# Reshaping a minibinder for a bacterial translation initiation inhibitor

The target was a protein from Actinomycetota annotated as a translation initiation inhibitor. Its binding site was a largely helical surface bordered by loops, and the 94-residue minibinder met it with beta strands and a loop of its own.

Target sequence: MPPADASVVIPPAPCPWADGAEYSQSLRVGEFVFVSGQGGFDQSGTVVVGGMAAQTRQVLDNLSVILAQHGLSLASVIRLGVHIADPADYVVFQSVRREYFSPPWPVSTAVCSGLLVEGMRIEIDAVASVTAARHGTAGTEDPTAAGGA

Starting binder: MARYDIEFRRVRLAATTLPAGARPLTRESDGRLTVSPTKASDGTTIWRLVALFPDGDVYLLRVTADDDTDLDEVLDVVEDVLERARREDRRRRR

This is the structural model for those sequences.
Amino acid sequence: MPPADASVVIPPAPCPWADGAEYSQSLRVGEFVFVSGQGGFDQSGTVVVGGMAAQTRQVLDNLSVILAQHGLSLASVIRLGVHIADPADYVVFQSVRREYFSPPWPVSTAVCSGLLVEGMRIEIDAVASVTAARHGTAGTEDPTAAGGA
Amino acid sequence: MARYDIEFRRVRLAATTLPAGARPLTRESDGRLTVSPTKASDGTTIWRLVALFPDGDVYLLRVTADDDTDLDEVLDVVEDVLERARREDRRRRR
Repeated sequence: MPPADASVVIPPAPCPWADGAEYSQSLRVGEFVFVSGQGGFDQSGTVVVGGMAAQTRQVLDNLSVILAQHGLSLASVIRLGVHIADPADYVVFQSVRREYFSPPWPVSTAVCSGLLVEGMRIEIDAVASVTAARHGTAGTEDPTAAGGA
Repeated sequence: MARYDIEFRRVRLAATTLPAGARPLTRESDGRLTVSPTKASDGTTIWRLVALFPDGDVYLLRVTADDDTDLDEVLDVVEDVLERARREDRRRRR
């Protein structure tokens, strides 16, 4: 596949409240899709109730919608950048992450940092890839029948 | 007595171009589907699916099923649920 078609693919923002932001929610260049940090916002732009577990689920669901705009799923994710407001919440994040990912695991950096929205506990950015290791799970083949993970 | 526990949630985008390479939902559907299975700690498989349609309807589905359930079985169940939900949502917009 020639990389000479290096056009950048930027789908529309997944939520109306993001549609004026001075940055893209995601973009694809070549085999890589880059996804801006996602918070635990519902469709109205409100941080969901239910603490770290609920916010992490919402973040990962938001990532899933964005990846689907590129024909990918969370199984296509190769890297997570995780920002957590309170380090005591890390174990809750780990528990929810275990529900959404399977081996081979994405590489990951998780740090404690200030977050910019009141009540926000977690923000996650991601990189995904369309390579052969991810093709069986991007909706083209049964991910369990061909030995895909 | 269902083998499946199905939850779904609606998301609405502005109209979108469907991704090349995503699985068509059915042969006659204009929708596309992505699938991500994971194993829960109790051995069940959680199938997370995202269905996208050109008019901007998006459905997130979580299907929890026994560990011997395959993708074709999940797709059959999901297809019926999505067909009904999609028909209802399009009718409400007219």

All structures and effects described here were computed, not measured. Each design was built from, and compared with, the best one so far, called the parent sequence. Residues belong to the binder unless assigned to the target.

Design 1. With arginine in place of Val11, valine in place of Thr16 and methionine in place of Pro19, predicted binding remained comparable. Arg11 lay against target Gln43 as valine had, while Met19 traded target Gly71 for target Val9. The parent sequence stayed.

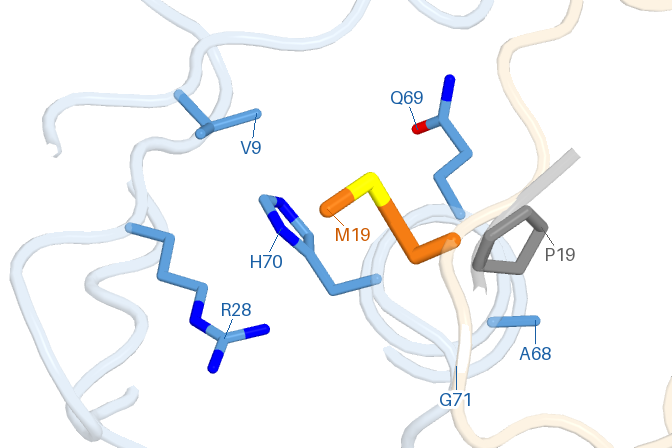
Methionine in place of Pro19 near target Gln69, His70 and Gly71, with the old side chain gray, the new one orange and target residues blue. Throughout, dashed lines are the polar contacts of just the one model drawn; the text follows the consensus of the predictions, so the two can differ.

Design 2. Alanine in place of Leu13 and phenylalanine in place of Leu60 weakened predicted binding. Phe60 kept leucine's partners, but the short alanine no longer reached target Pro14 or Gln69. Backbone hydrogen bonds from Arg12 to target Gln43 and from Val35 to target Ser73 also disappeared.

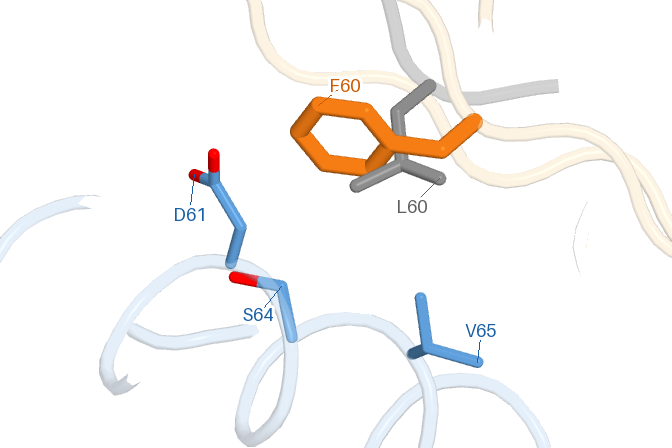
Phenylalanine in place of Leu60, beside target Asp61, Ser64 and Val65.

Design 3. The binder with glutamine in place of Arg23, methionine in place of Leu33 and tyrosine in place of Leu60 was a far weaker predicted hit. It could not be placed reliably on the target. Only Leu60 had been a steady contact, against target Asp61 and Val65, so an aromatic ring may have fitted poorly there.

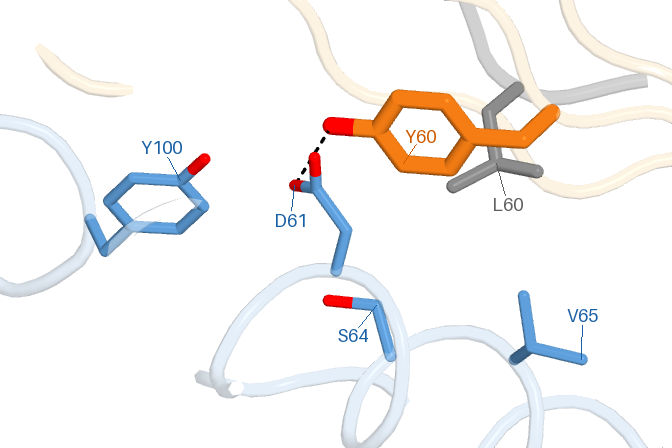
Tyrosine in place of Leu60, with target Asp61, Val65 and Tyr100.

Design 4. Proline in place of Ala14, isoleucine in place of Leu33 and glutamate in place of Arg48 enhanced predicted affinity, giving a new parent sequence. The binder shifted, and its new proline met target Pro12, while Ile33 made no lasting contact. Glu48 swapped arginine's hydrogen bond to the target Glu99 backbone for one to target Ser64, despite the like charge of target Asp61 nearby. No single replacement could be credited.

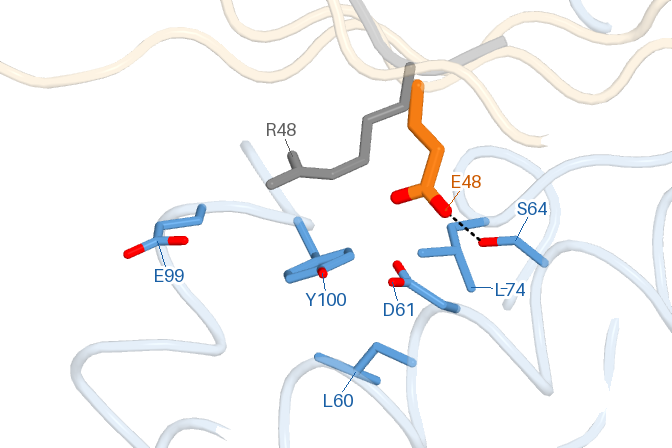
Glutamate in place of Arg48, among target Asp61, Ser64, Glu99 and Tyr100.

Design 5. Once methionine stood in place of Arg12, serine in place of Pro14 and tyrosine in place of Asp70, the modelled interaction was severely undermined. No dependable binding arrangement emerged. In the parent sequence, Arg12 had bonded through the backbone to target Gln43 and Pro14 had rested on target Pro12, while Asp70 had no regular partner.

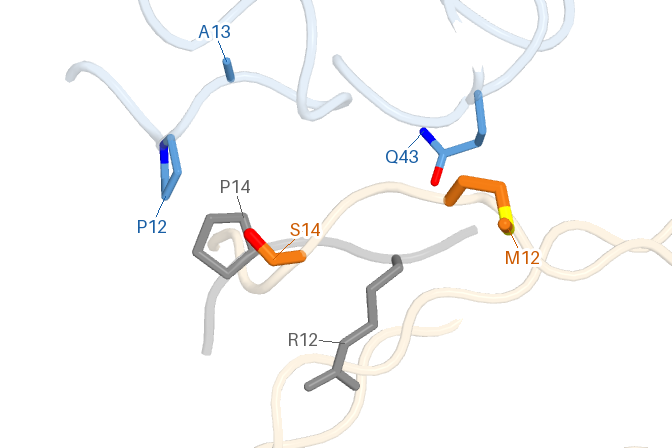
Methionine in place of Arg12 and serine in place of Pro14, overlaid on the earlier pose near target Pro12 and Gln43.

Design 6. With leucine in place of Ile46 and alanine in place of Leu71, predicted binding deteriorated sharply. Leu46 still touched target Glu99, but the hydrogen bonds from Val35 to target Ser73 and from Ser36 to the target Ala75 backbone were lost. Leu71 sat in a helix without steady target contact, so trimming it may have disturbed the binder's own packing.

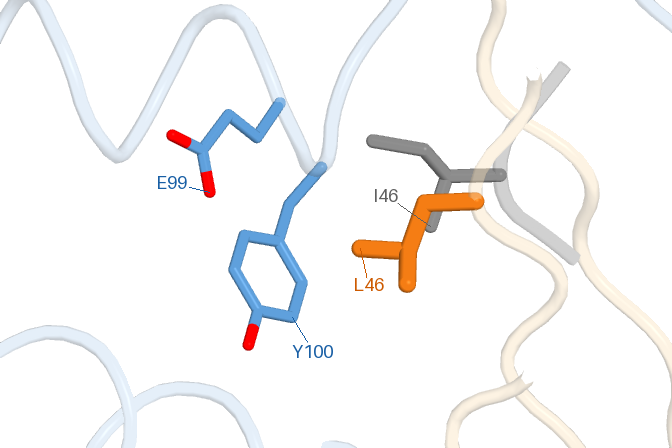
Leucine in place of Ile46, beside target Glu99 and Tyr100.

Design 7. Arginine in place of Lys39 and serine in place of Trp47 greatly weakened predicted binding. Position 39 lost its backbone hydrogen bond to target Ser102, and Thr38, Ile46 and Glu48 also gave up contacts. Trp47 had only grazed the target, so its large ring perhaps mattered for supporting the sheet.

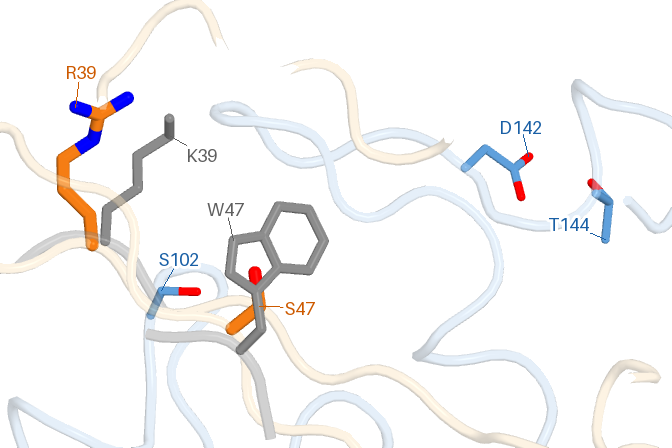
Arginine in place of Lys39 and serine in place of Trp47, with target Ser102 and Thr144.

Design 8. The binder with isoleucine in place of Asp70 was a much weaker predicted hit. Neither side chain held a target contact, yet Thr38 lost its hold on target Glu99, Tyr100 and Phe101. The effect seemed indirect: aspartate often stabilizes a loop leading into a helix, using hydrogen bonds that isoleucine's side chain cannot make.

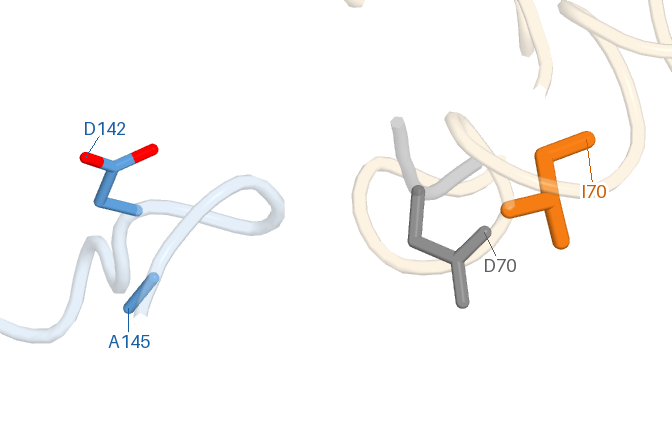
Isoleucine in place of Asp70, with target Asp142 and Ala145.

Design 9. Glutamine in place of Ala40 and arginine in place of Glu48 enhanced predicted affinity, and both were carried forward. Gln40 reached where alanine had not, hydrogen bonding to the target Arg98 backbone. The restored Arg48 formed a salt bridge with target Glu99 and hydrogen bonds to its backbone and to target Tyr100. Arginine plausibly suited this acidic patch, but both directions of the swap had now accompanied gains, leaving its own contribution uncertain.

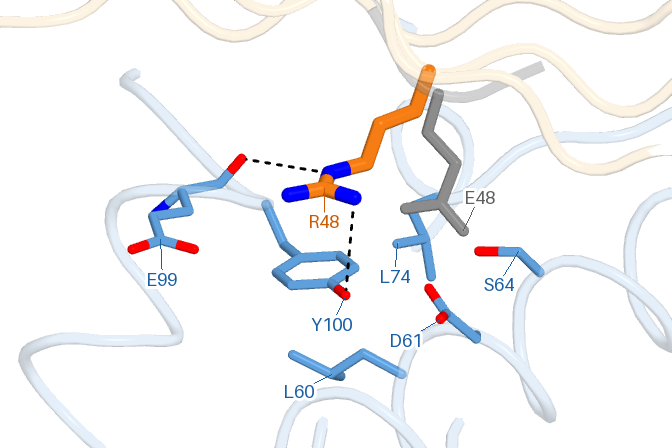
Arginine in place of Glu48, among target Asp61, Glu99 and Tyr100.

Design 10. With isoleucine in place of Leu13, alanine in place of Val35 and valine in place of Leu52, the modelled interaction was preserved. Ile13 lost target Val65 but still covered target Pro14 and Gln69, and Val52 still met target Ala68. Ala35 kept the bond to target Ser73, which ran through the backbone. The parent sequence was retained.

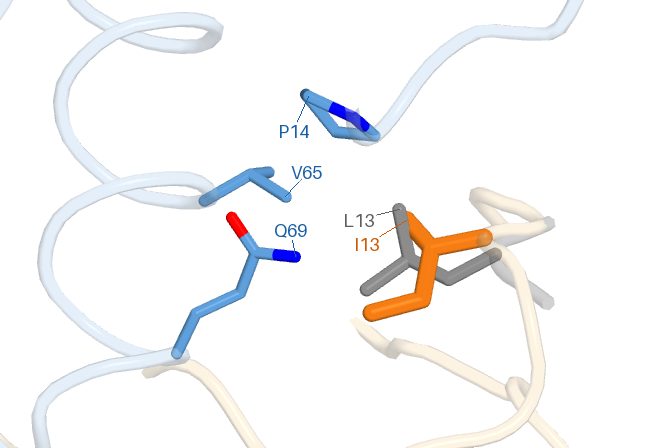
Isoleucine in place of Leu13, near target Pro14, Val65 and Gln69.

Design 11. After tryptophan went in place of Pro19, arginine in place of Ile46 and asparagine in place of Leu71, predicted binding deteriorated badly. Arg46 gained a salt bridge with target Glu99, but the binder moved, Trp19 missed target Gly71, and Val35 lost its bond to target Ser73. As in design 6, positions 46 and 71 changed together and could not be told apart.

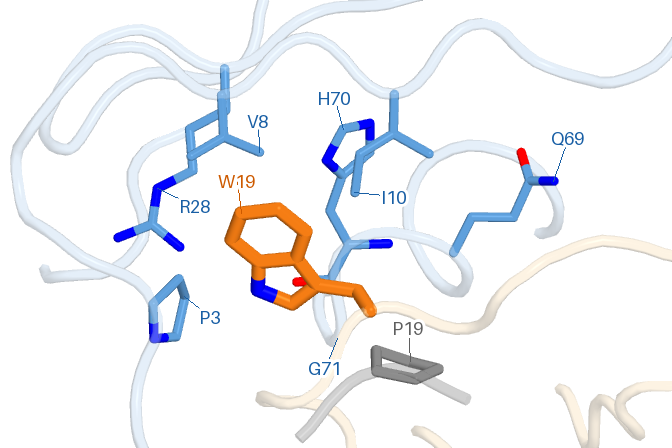
Tryptophan in place of Pro19, near target Gln69, His70 and Gly71.

Design 12. Tryptophan in place of Arg9, aspartate in place of Ala22 and histidine in place of Gln40 weakened predicted binding greatly. Uncharged tryptophan could not keep the salt bridge to target Asp61, and His40 merely brushed target Arg98 where glutamine had hydrogen bonded. The binder shifted, drawing Pro19 off target His70 and Gly71.

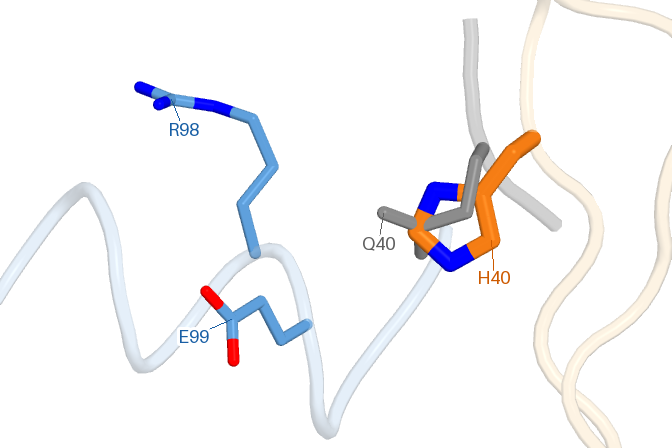
Histidine in place of Gln40, beside target Arg98 and Glu99.

Design 13. The binder with asparagine in place of Pro37 and tyrosine in place of Val50 was a far weaker predicted hit. Position 37 hardly met the target either way. Tyr50 gained hydrogen bonds to target Asp61 and Ser64 but lost valine's packing on target Ala68. The ring may have been too bulky against the helix, or proline may have shaped its strand.

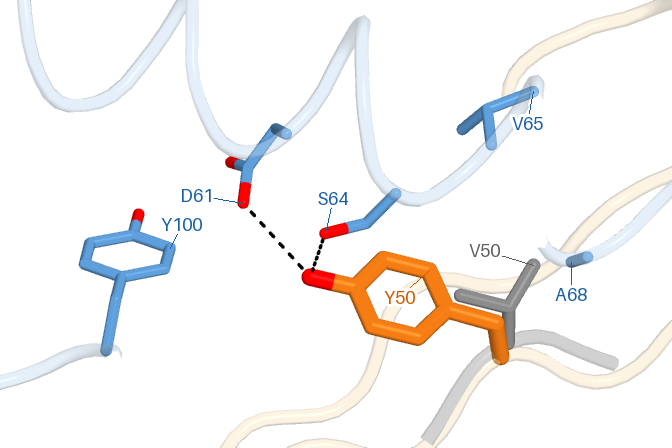
Tyrosine in place of Val50, facing target Asp61, Ser64 and Ala68.

Design 14. Alanine in place of Leu13, methionine in place of Ser36 and arginine in place of Gln40 steeply reduced predicted affinity. Ala13 kept only target Pro14. Met36 lay against target Leu74 and Ala75 without serine's hydrogen bond, and Arg40 found no stable partner. Val35 and Thr38, along the same strand, lost their hydrogen bonds too.

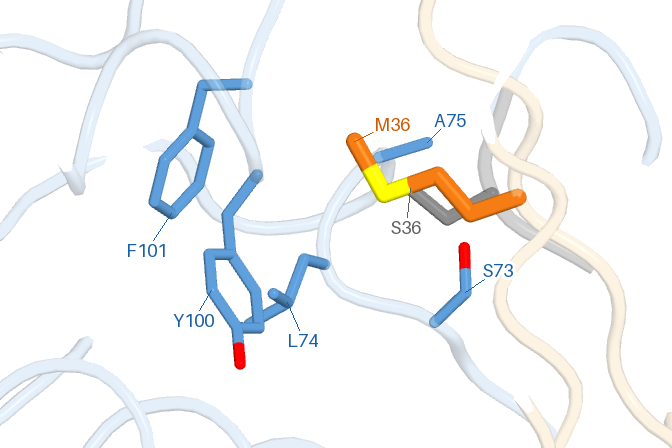
Methionine in place of Ser36, near target Ser73, Leu74 and Ala75.

Design 15. Once tyrosine stood in place of Gln40, the modelled interaction was undermined. The ring leaned on target Glu99 without bonding to the target Arg98 backbone, and Thr38 and Ile46 lost some packing. This lone replacement suggested that glutamine's flexible amide suited the spot, consistent with designs 9, 12 and 14.

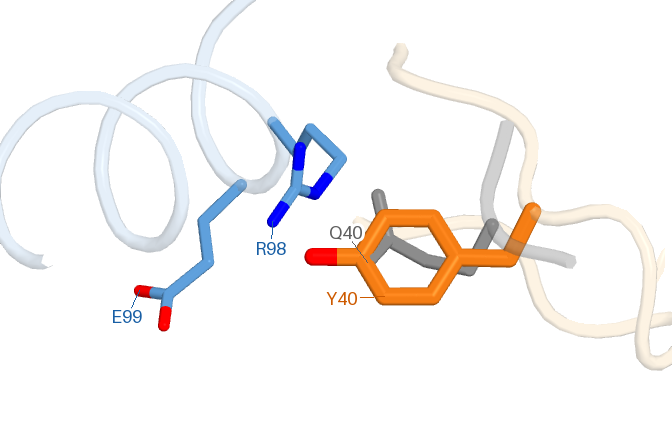
Tyrosine in place of Gln40, beside target Arg98 and Glu99.

Design 16. With phenylalanine in place of Thr16, predicted binding improved, and this became the parent sequence. Threonine had scarcely reached target Pro12, whereas phenylalanine settled against it, taking over from the binder's Pro14. Aromatic rings stack well on proline, which may explain the gain. Val58 also replaced Leu13 against target Val65.

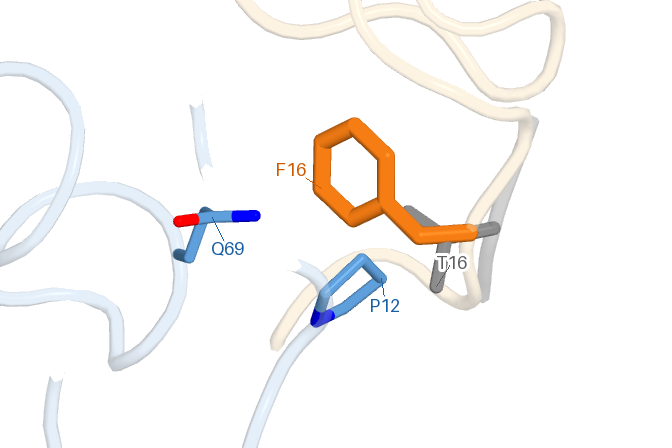
Phenylalanine in place of Thr16, with target Pro12 and Gln69.

Design 17. Leucine in place of Lys39 and asparagine in place of Ile46 weakened predicted binding. Position 39 remained marginal to the interface. Asn46 exchanged packing on target Glu99 for a hydrogen bond to its backbone, and Thr38 lost touch with that residue, so nonpolar cover there may have been worth more.

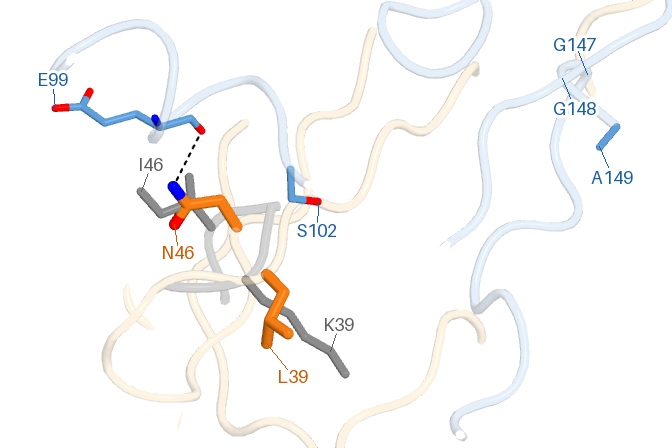
Leucine in place of Lys39 and asparagine in place of Ile46, with target Glu99 and Ser102.

Design 18. The binder with valine in place of Leu13 and phenylalanine in place of Asp70 was a weaker predicted hit. Val13 touched target Pro14 instead of target Gln69. Phe70 stayed clear of the target, but design 8 made the loss of aspartate a plausible cause.

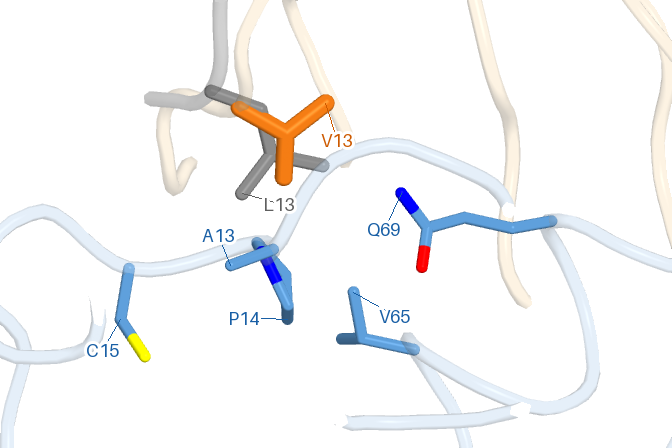
Valine in place of Leu13, near target Pro14, Val65 and Gln69.

Design 16 was the best overall, with a confidently modelled interface and predicted binding far above the start. It carried proline in place of Ala14, phenylalanine in place of Thr16, isoleucine in place of Leu33 and glutamine in place of Ala40.

Final binder: MARYDIEFRRVRLPAFTLPAGARPLTRESDGRITVSPTKQSDGTTIWRLVALFPDGDVYLLRVTADDDTDLDEVLDVVEDVLERARREDRRRRR

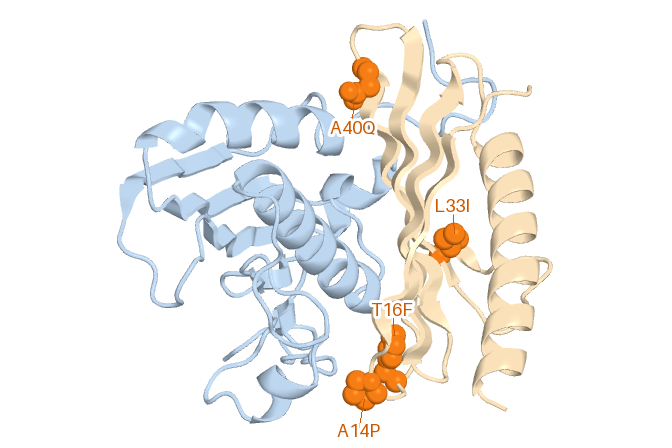
The final complex, with the target pale blue, the binder pale orange and side chains that differ from the start as orange spheres.

For this target, the predictions favored aliphatic side chains at binder positions 50, 52, 58 and 60, over the helix bearing target Val65 and Ala68. Arg9 paired with target Asp61, while Ile46 and Arg48 met target Glu99 and Tyr100. The strand from Thr34 to Gln40 supplied hydrogen bonds, mostly to target backbone, with Ser36, Thr38 and Gln40 offering suitably polar side chains. In the binder's loop, the predictions favored leucine or isoleucine at 13, against target Gln69, and phenylalanine at 16, against target Pro12.

Single replacements argued against tyrosine at 40 and against isoleucine at 70, although that position lay outside the interface. With less certainty, because other replacements came along, the predictions also disfavored aromatic rings at 50 and 60, smaller residues at 13, and giving up Arg9, Ile46, Trp47 or Leu71.